Mutations in a minibinder designed against hydroxyisourate hydrolase

The target is a hydroxyisourate hydrolase from Rhodobacterales, or possibly one domain of it. Enzymes of this family take part in the breakdown of uric acid.

Target sequence: MESKTIRFSIHILDGTTGEHAGGVPVELHRVGAHGGREFLSHCVTDTGGRAAVELPACTRLDVVIQSGARFAGNAPAAVTTQAVTLHVALPDGARGVHLPTVIAPNCSSLCWLEAGT

The starting design is a 70-residue minibinder with this sequence: GERFLVEFQKIGNKYLIIAFAEDGNELIYDITSSTEYSKNFTYKDEIYRLTIIVKEENGLLDLYPQVERQ

The site centres on two target strands, Ala83 to His87 and Cys107 to Ala115, and their adjoining loops. The binder's first strand makes backbone hydrogen bonds with target Ser108, Leu110, Trp112 and Glu114, while its sixth pairs with Ala83, Thr85 and His87. All structures and outcomes described here come from computation, and none has been measured.

Mutations always refer to the binder, and residues numbered above 70 belong to the target. Each variant is made from the running best, initially the starting design.

Computed against the running best, L63T+P65L+E68H is strongly negative for binding. The variant has no reliable bound pose. In the parent, Leu63 pairs with Thr85 and His87 and rests on Leu86, Pro65 lies against Leu86, Trp112 and Glu114, and Glu68 only grazes Thr117. A shorter, polar threonine and a bulkier leucine plausibly spoil the fit around Leu86, though their effects cannot be separated.

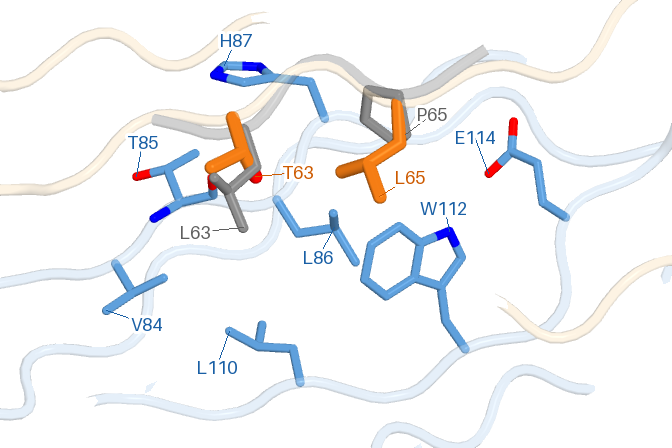
P65L and L63T overlaid on the parent's pose near target Leu86, His87 and Trp112, with old side chains gray, new ones orange and target residues blue. These views use one predicted model apiece and draw its polar contacts as dashes; the text goes by what most predictions agree on, which may be fewer bonds.

In mutant K10R+I11R+L61H, predicted binding is greatly diminished. Arg10 lacks the backbone bond that Lys10 makes to Ser108, and Arg11 loses a faint contact with Cys107. His61 keeps the leucine's strand pairing and Val84 contact and also reaches Thr81. The pose shifts, however, parting Phe4 from its bond to Glu114 and Leu5 from Leu113, so the cost may lie in disturbed pairing along the first strand.

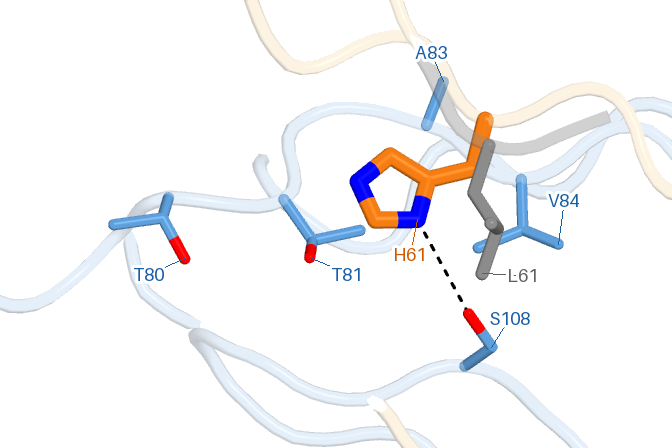
L61H beside target Thr81, Ala83 and Val84.

The G12A+Y48F+L63A variant is predicted to bind far worse, and cannot be placed on the target with confidence. Gly12 scarcely reaches Asn106 and Cys107 in the parent, and Tyr48 has no steady target contact. The likeliest cause is that alanine removes most of the nonpolar surface with which Leu63 covers Leu86.

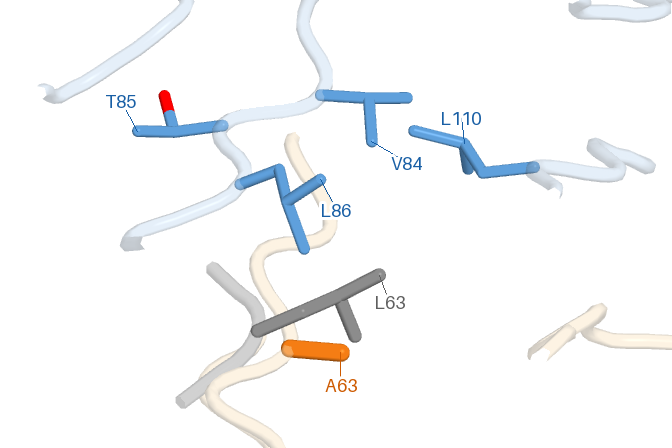
L63A overlaid on the parent's pose near target Val84, Leu86 and Leu110.

Against the running best, L5W+Y48L+L63T is predicted to leave a much poorer binder, with no dependable pose. Tryptophan may be too large where Leu5 meets Cys111 and Leu113, and Y48L could affect the binder's own fold. This variant also gives up Leu63, which strengthens the suspicion that its packing matters.

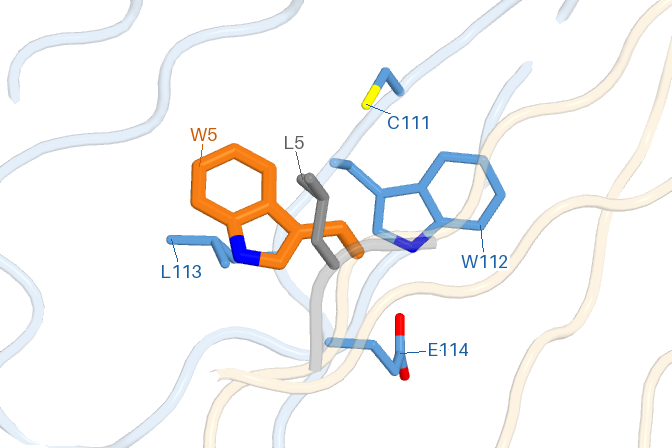
L5W overlaid on the parent's pose near target Cys111 and Leu113.

Modelled affinity after R3Y+G59A+L61M stands far below that of the running best. Tyr3 lies against Glu114, which Arg3 only brushes. Ala59 bonds to and touches Gln82 but loses the glycine's bond to Ala83, while Met61 keeps its strand pairing without the Val84 contact. Val6 and Phe8 gain backbone bonds to Cys111 and Ser109, yet both stop packing against Trp112, and Phe4 loses its bond to Glu114. The new bonds apparently do not repay these losses.

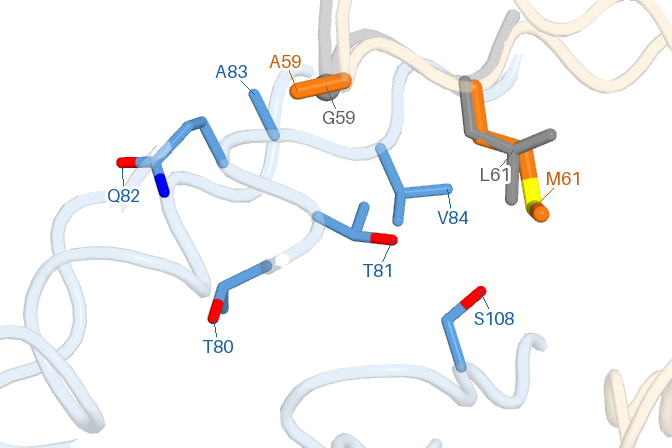
L61M and G59A beside target Gln82, Ala83 and Val84.

F8E+Y48F+L61V, computed against the running best, is heavily unfavorable for binding and yields no trustworthy pose. The parent's Phe8 bonds to Leu110 and lies against Trp112, and its Leu61 touches Val84. Valine retains a nonpolar side chain, whereas glutamate puts a charge where an aromatic ring met tryptophan, making F8E the chief suspect.

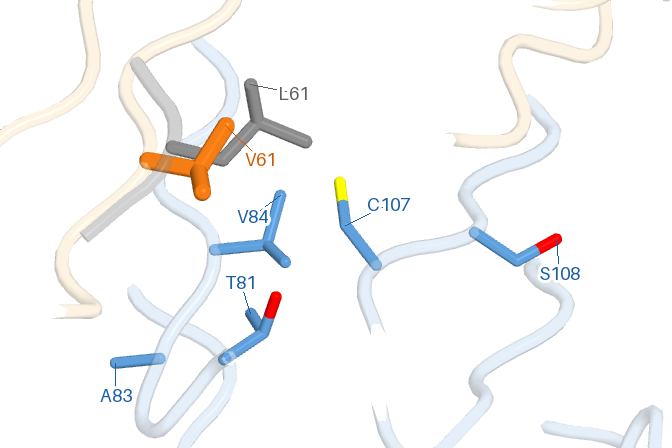
L61V near target Thr81, Ala83 and Val84.

Mutant F4L+E7D+E68W has diminished binding in the prediction. Leu4 bonds to Leu113 in place of Glu114 and loses the phenylalanine's contact with Gly116. Asp7 touches Leu110 where Glu7 touched Cys111, and Trp68 gains packing on Gly116 and Thr117. The backbone partners of Glu2 and Val6 also move back by one residue. The first strand thus appears to slip out of register, at a cost the tryptophan does not cover.

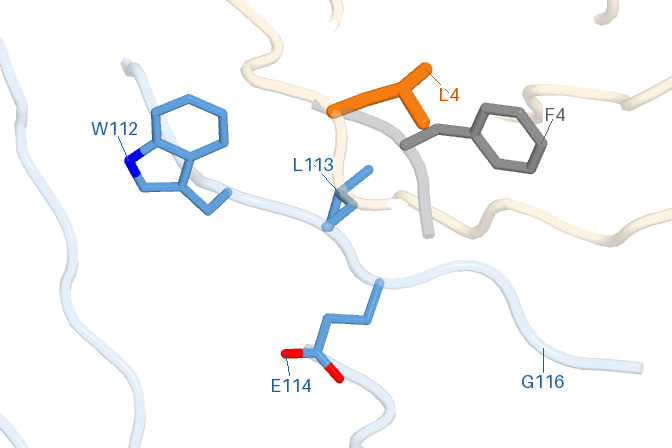
F4L beside target Leu113, Glu114 and Gly116.

The E2Q+R3L+Q66N variant is predicted to bind better and becomes the running best. Where Arg3 only skims Leu113 and Glu114, Leu3 settles against Pro91 and Ala115, nonpolar partners suited to leucine. Gln2 retains the backbone bond to Gly116, and Asn66 remains marginal at Glu114. Tyr48 now touches Gly116 and Asp62 hydrogen-bonds to His87, although Val67 loses one bond to Thr117. The new leucine packing is an attractive explanation, but it is not tested alone.

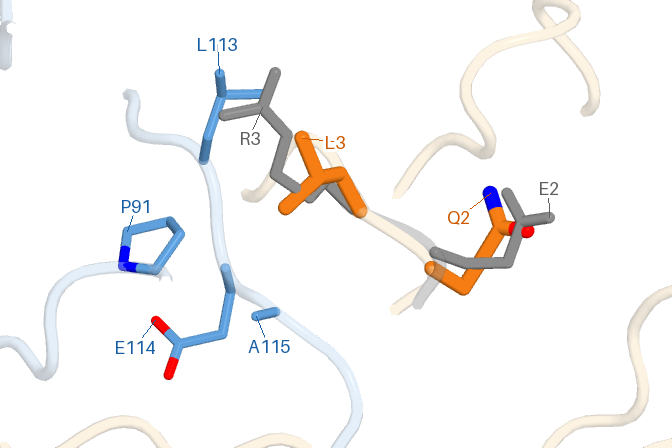
R3L and E2Q near target Pro91, Leu113 and Ala115.

Against this running best, Q2D+Q9M+N66L is expected to give a poorer binder. Asp2 still bonds to Gly116, Met9 touches Ser109 as glutamine does, and Leu66 stays peripheral. Val67 even regains its lost bond to Thr117. The contacts do not explain the decline.

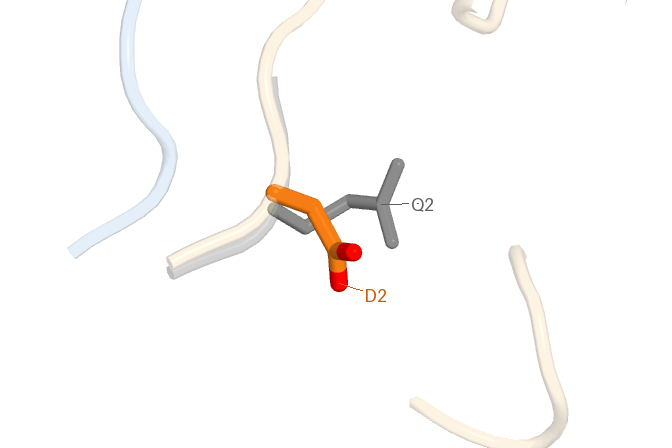
Q2D, with no target residue near enough to be drawn.

Predicted affinity after V6I+G12M+L61K falls well below that of the running best, and no convincing pose emerges. Isoleucine adds bulk where Val6 meets Trp112, methionine restricts a loop glycine near Asn106 and Cys107, and lysine brings a charge to the Val84 contact. Any of these could be responsible.

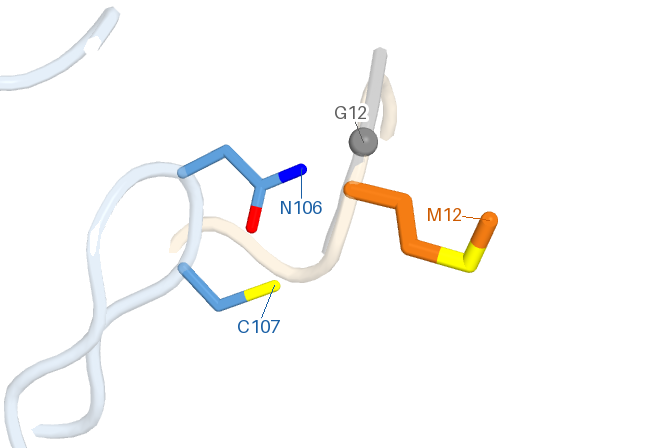
G12M overlaid on the parent's pose near target Asn106 and Cys107.

Computed against the running best, E7P+K10L+I11V is sharply negative for binding, with the pose left uncertain. In the parent, Lys10 bonds to Ser108, while Glu7 and Ile11 hardly touch the target. Proline lacks a backbone NH and fits poorly within a strand, so E7P may distort the segment that presents Val6 and Phe8 to Trp112.

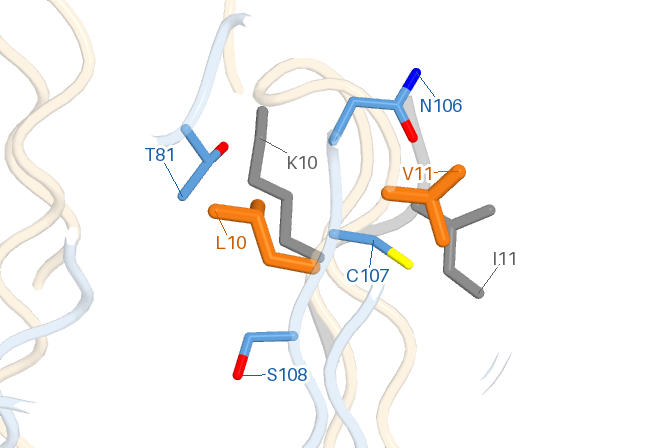
K10L and I11V near target Asn106, Cys107 and Ser108.

For mutant I11R+L60R+L63T, modelled binding is severely diminished and no reliable pose is found. The arginines replace residues that only graze Cys107 and Ala83. Threonine again displaces the leucine that covers Leu86, the more probable source of the loss.

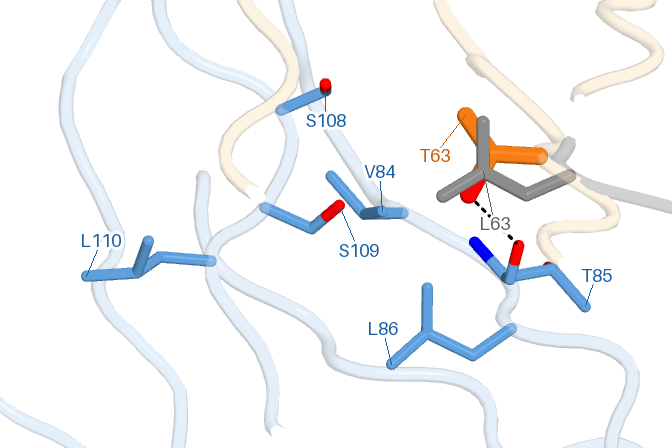
L63T near target Val84, Thr85, Leu86 and Leu110.

The L5S+L60E+P65I variant is predicted to bind much worse and likewise lacks a dependable pose. Serine offers little to replace Leu5 against Cys111 and Leu113, and isoleucine may not fit where the compact Pro65 ring meets Leu86, Trp112 and Glu114. Glutamate also adds a charge at the margin near Ala83.

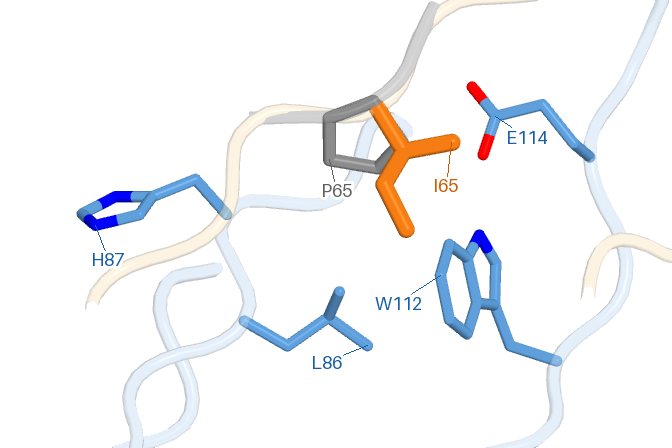
P65I overlaid on the parent's pose near target Leu86, Trp112 and Glu114.

Against the running best, Q2N+L61V+E68Q is predicted to give a better binder, and it is carried forward. Asn2 keeps the bond to Gly116, Val61 keeps its pairing with Ala83 and Thr85 and its Val84 contact, and Gln68 remains marginal at Thr117. Asp62 gains packing against His87. Valine's preference for strands may help, but the contacts change too little to assign credit. Since L61V is tolerated here, the earlier loss with F8E+Y48F+L61V more likely comes from the other mutations.

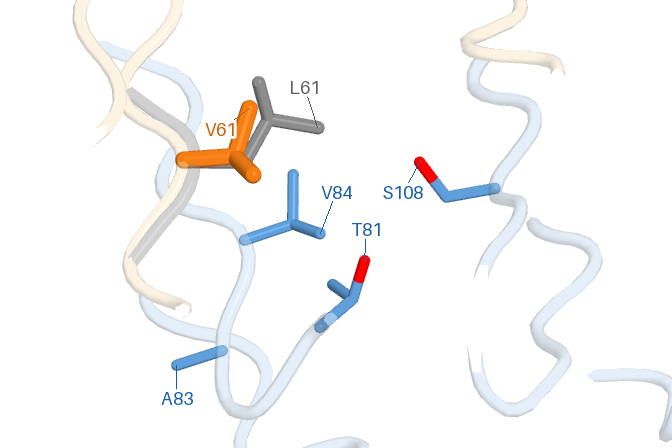
L61V beside target Thr81, Ala83 and Val84.

Computed affinity after L3F+F8M+Q9H stands about level with that of the running best, which is retained. Phe3 keeps the Pro91 contact and trades Ala115 for Leu113. Met8 preserves the bond to Leu110 and packing on Trp112, suggesting that this position needs nonpolar bulk more than a ring. His9 adds a hydrogen bond to Ser109. Gains elsewhere, such as Leu63 against Val84, seem to balance losses that include the Tyr64 bond to His87.

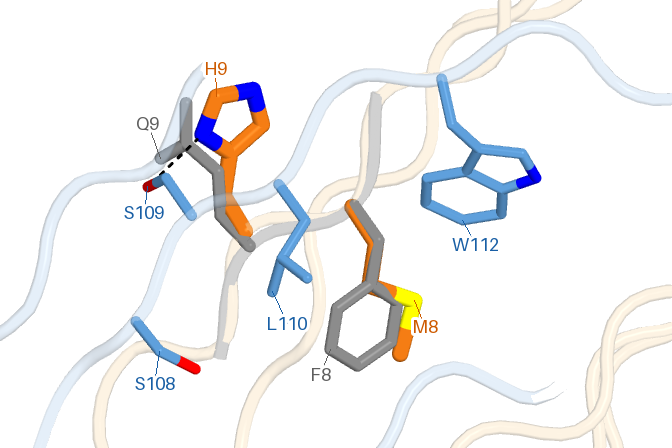
F8M and Q9H beside target Ser109, Leu110 and Trp112.

K10Q+Y64W+P65K, computed against the running best, is strongly negative for binding and gives no credible pose. Tryptophan lacks the hydroxyl that Tyr64 may use to bond to His87, and lysine puts a charge in the largely nonpolar space of Pro65. Both are plausible causes, while the Lys10 bond to Ser108 uses only backbone.

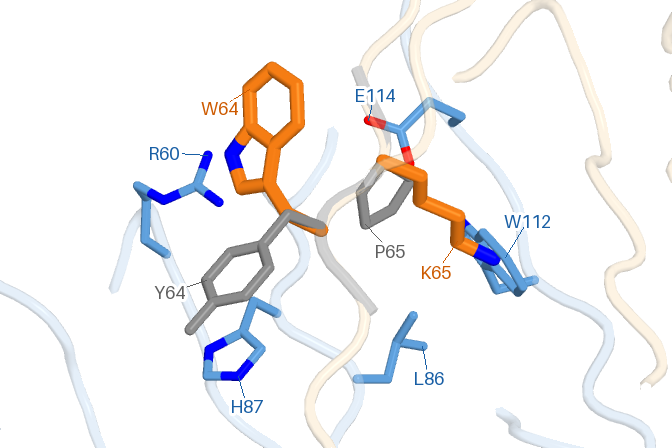
P65K and Y64W overlaid on the parent's pose near target Arg60, Leu86, His87 and Trp112.

The best design overall is the Q2N+L61V+E68Q variant, which differs from the start by E2N+R3L+L61V+Q66N+E68Q. It is predicted to bind better than the starting design, with a confidently modelled interface.

Final sequence: GNLFLVEFQKIGNKYLIIAFAEDGNELIYDITSSTEYSKNFTYKDEIYRLTIIVKEENGLVDLYPNVQRQ

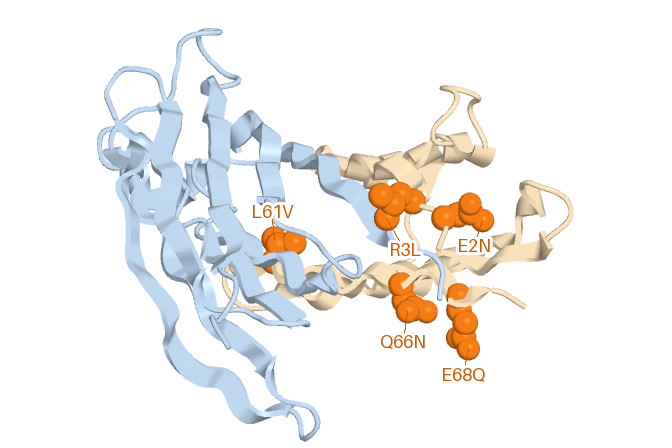
The final complex, with the target pale blue, the binder pale orange and side chains that differ from the start as orange spheres.

The predictions favor a binder that pairs in register with both target strands. Binder positions 2, 4, 6, 8 and 10 bond along the backbone from Gly116 to Ser108, positions 59, 61 and 63 cover Gln82 to His87, and Val67 holds Thr117. Nonpolar side chains complete the fit: leucine or phenylalanine at 3 against Pro91, Phe4 against Gly116, Leu5 against Cys111 and Leu113, and Val6 with phenylalanine or methionine at 8 against Trp112. On the sixth strand, valine or leucine at 61 suits Val84, Leu63 and Pro65 cover Leu86, and the polar Asp62 and Tyr64 engage His87. The better-scoring designs carry neutral amides at 2 and 66.

The predictions disfavor charges at nonpolar contacts, proline in the middle of the first strand, and replacement of the loop Gly59. Every variant that replaces Leu5, Leu63 or Pro65 fares far worse. Because the mutations always come in groups, these preferences remain inferences, firmest where the same pattern recurs.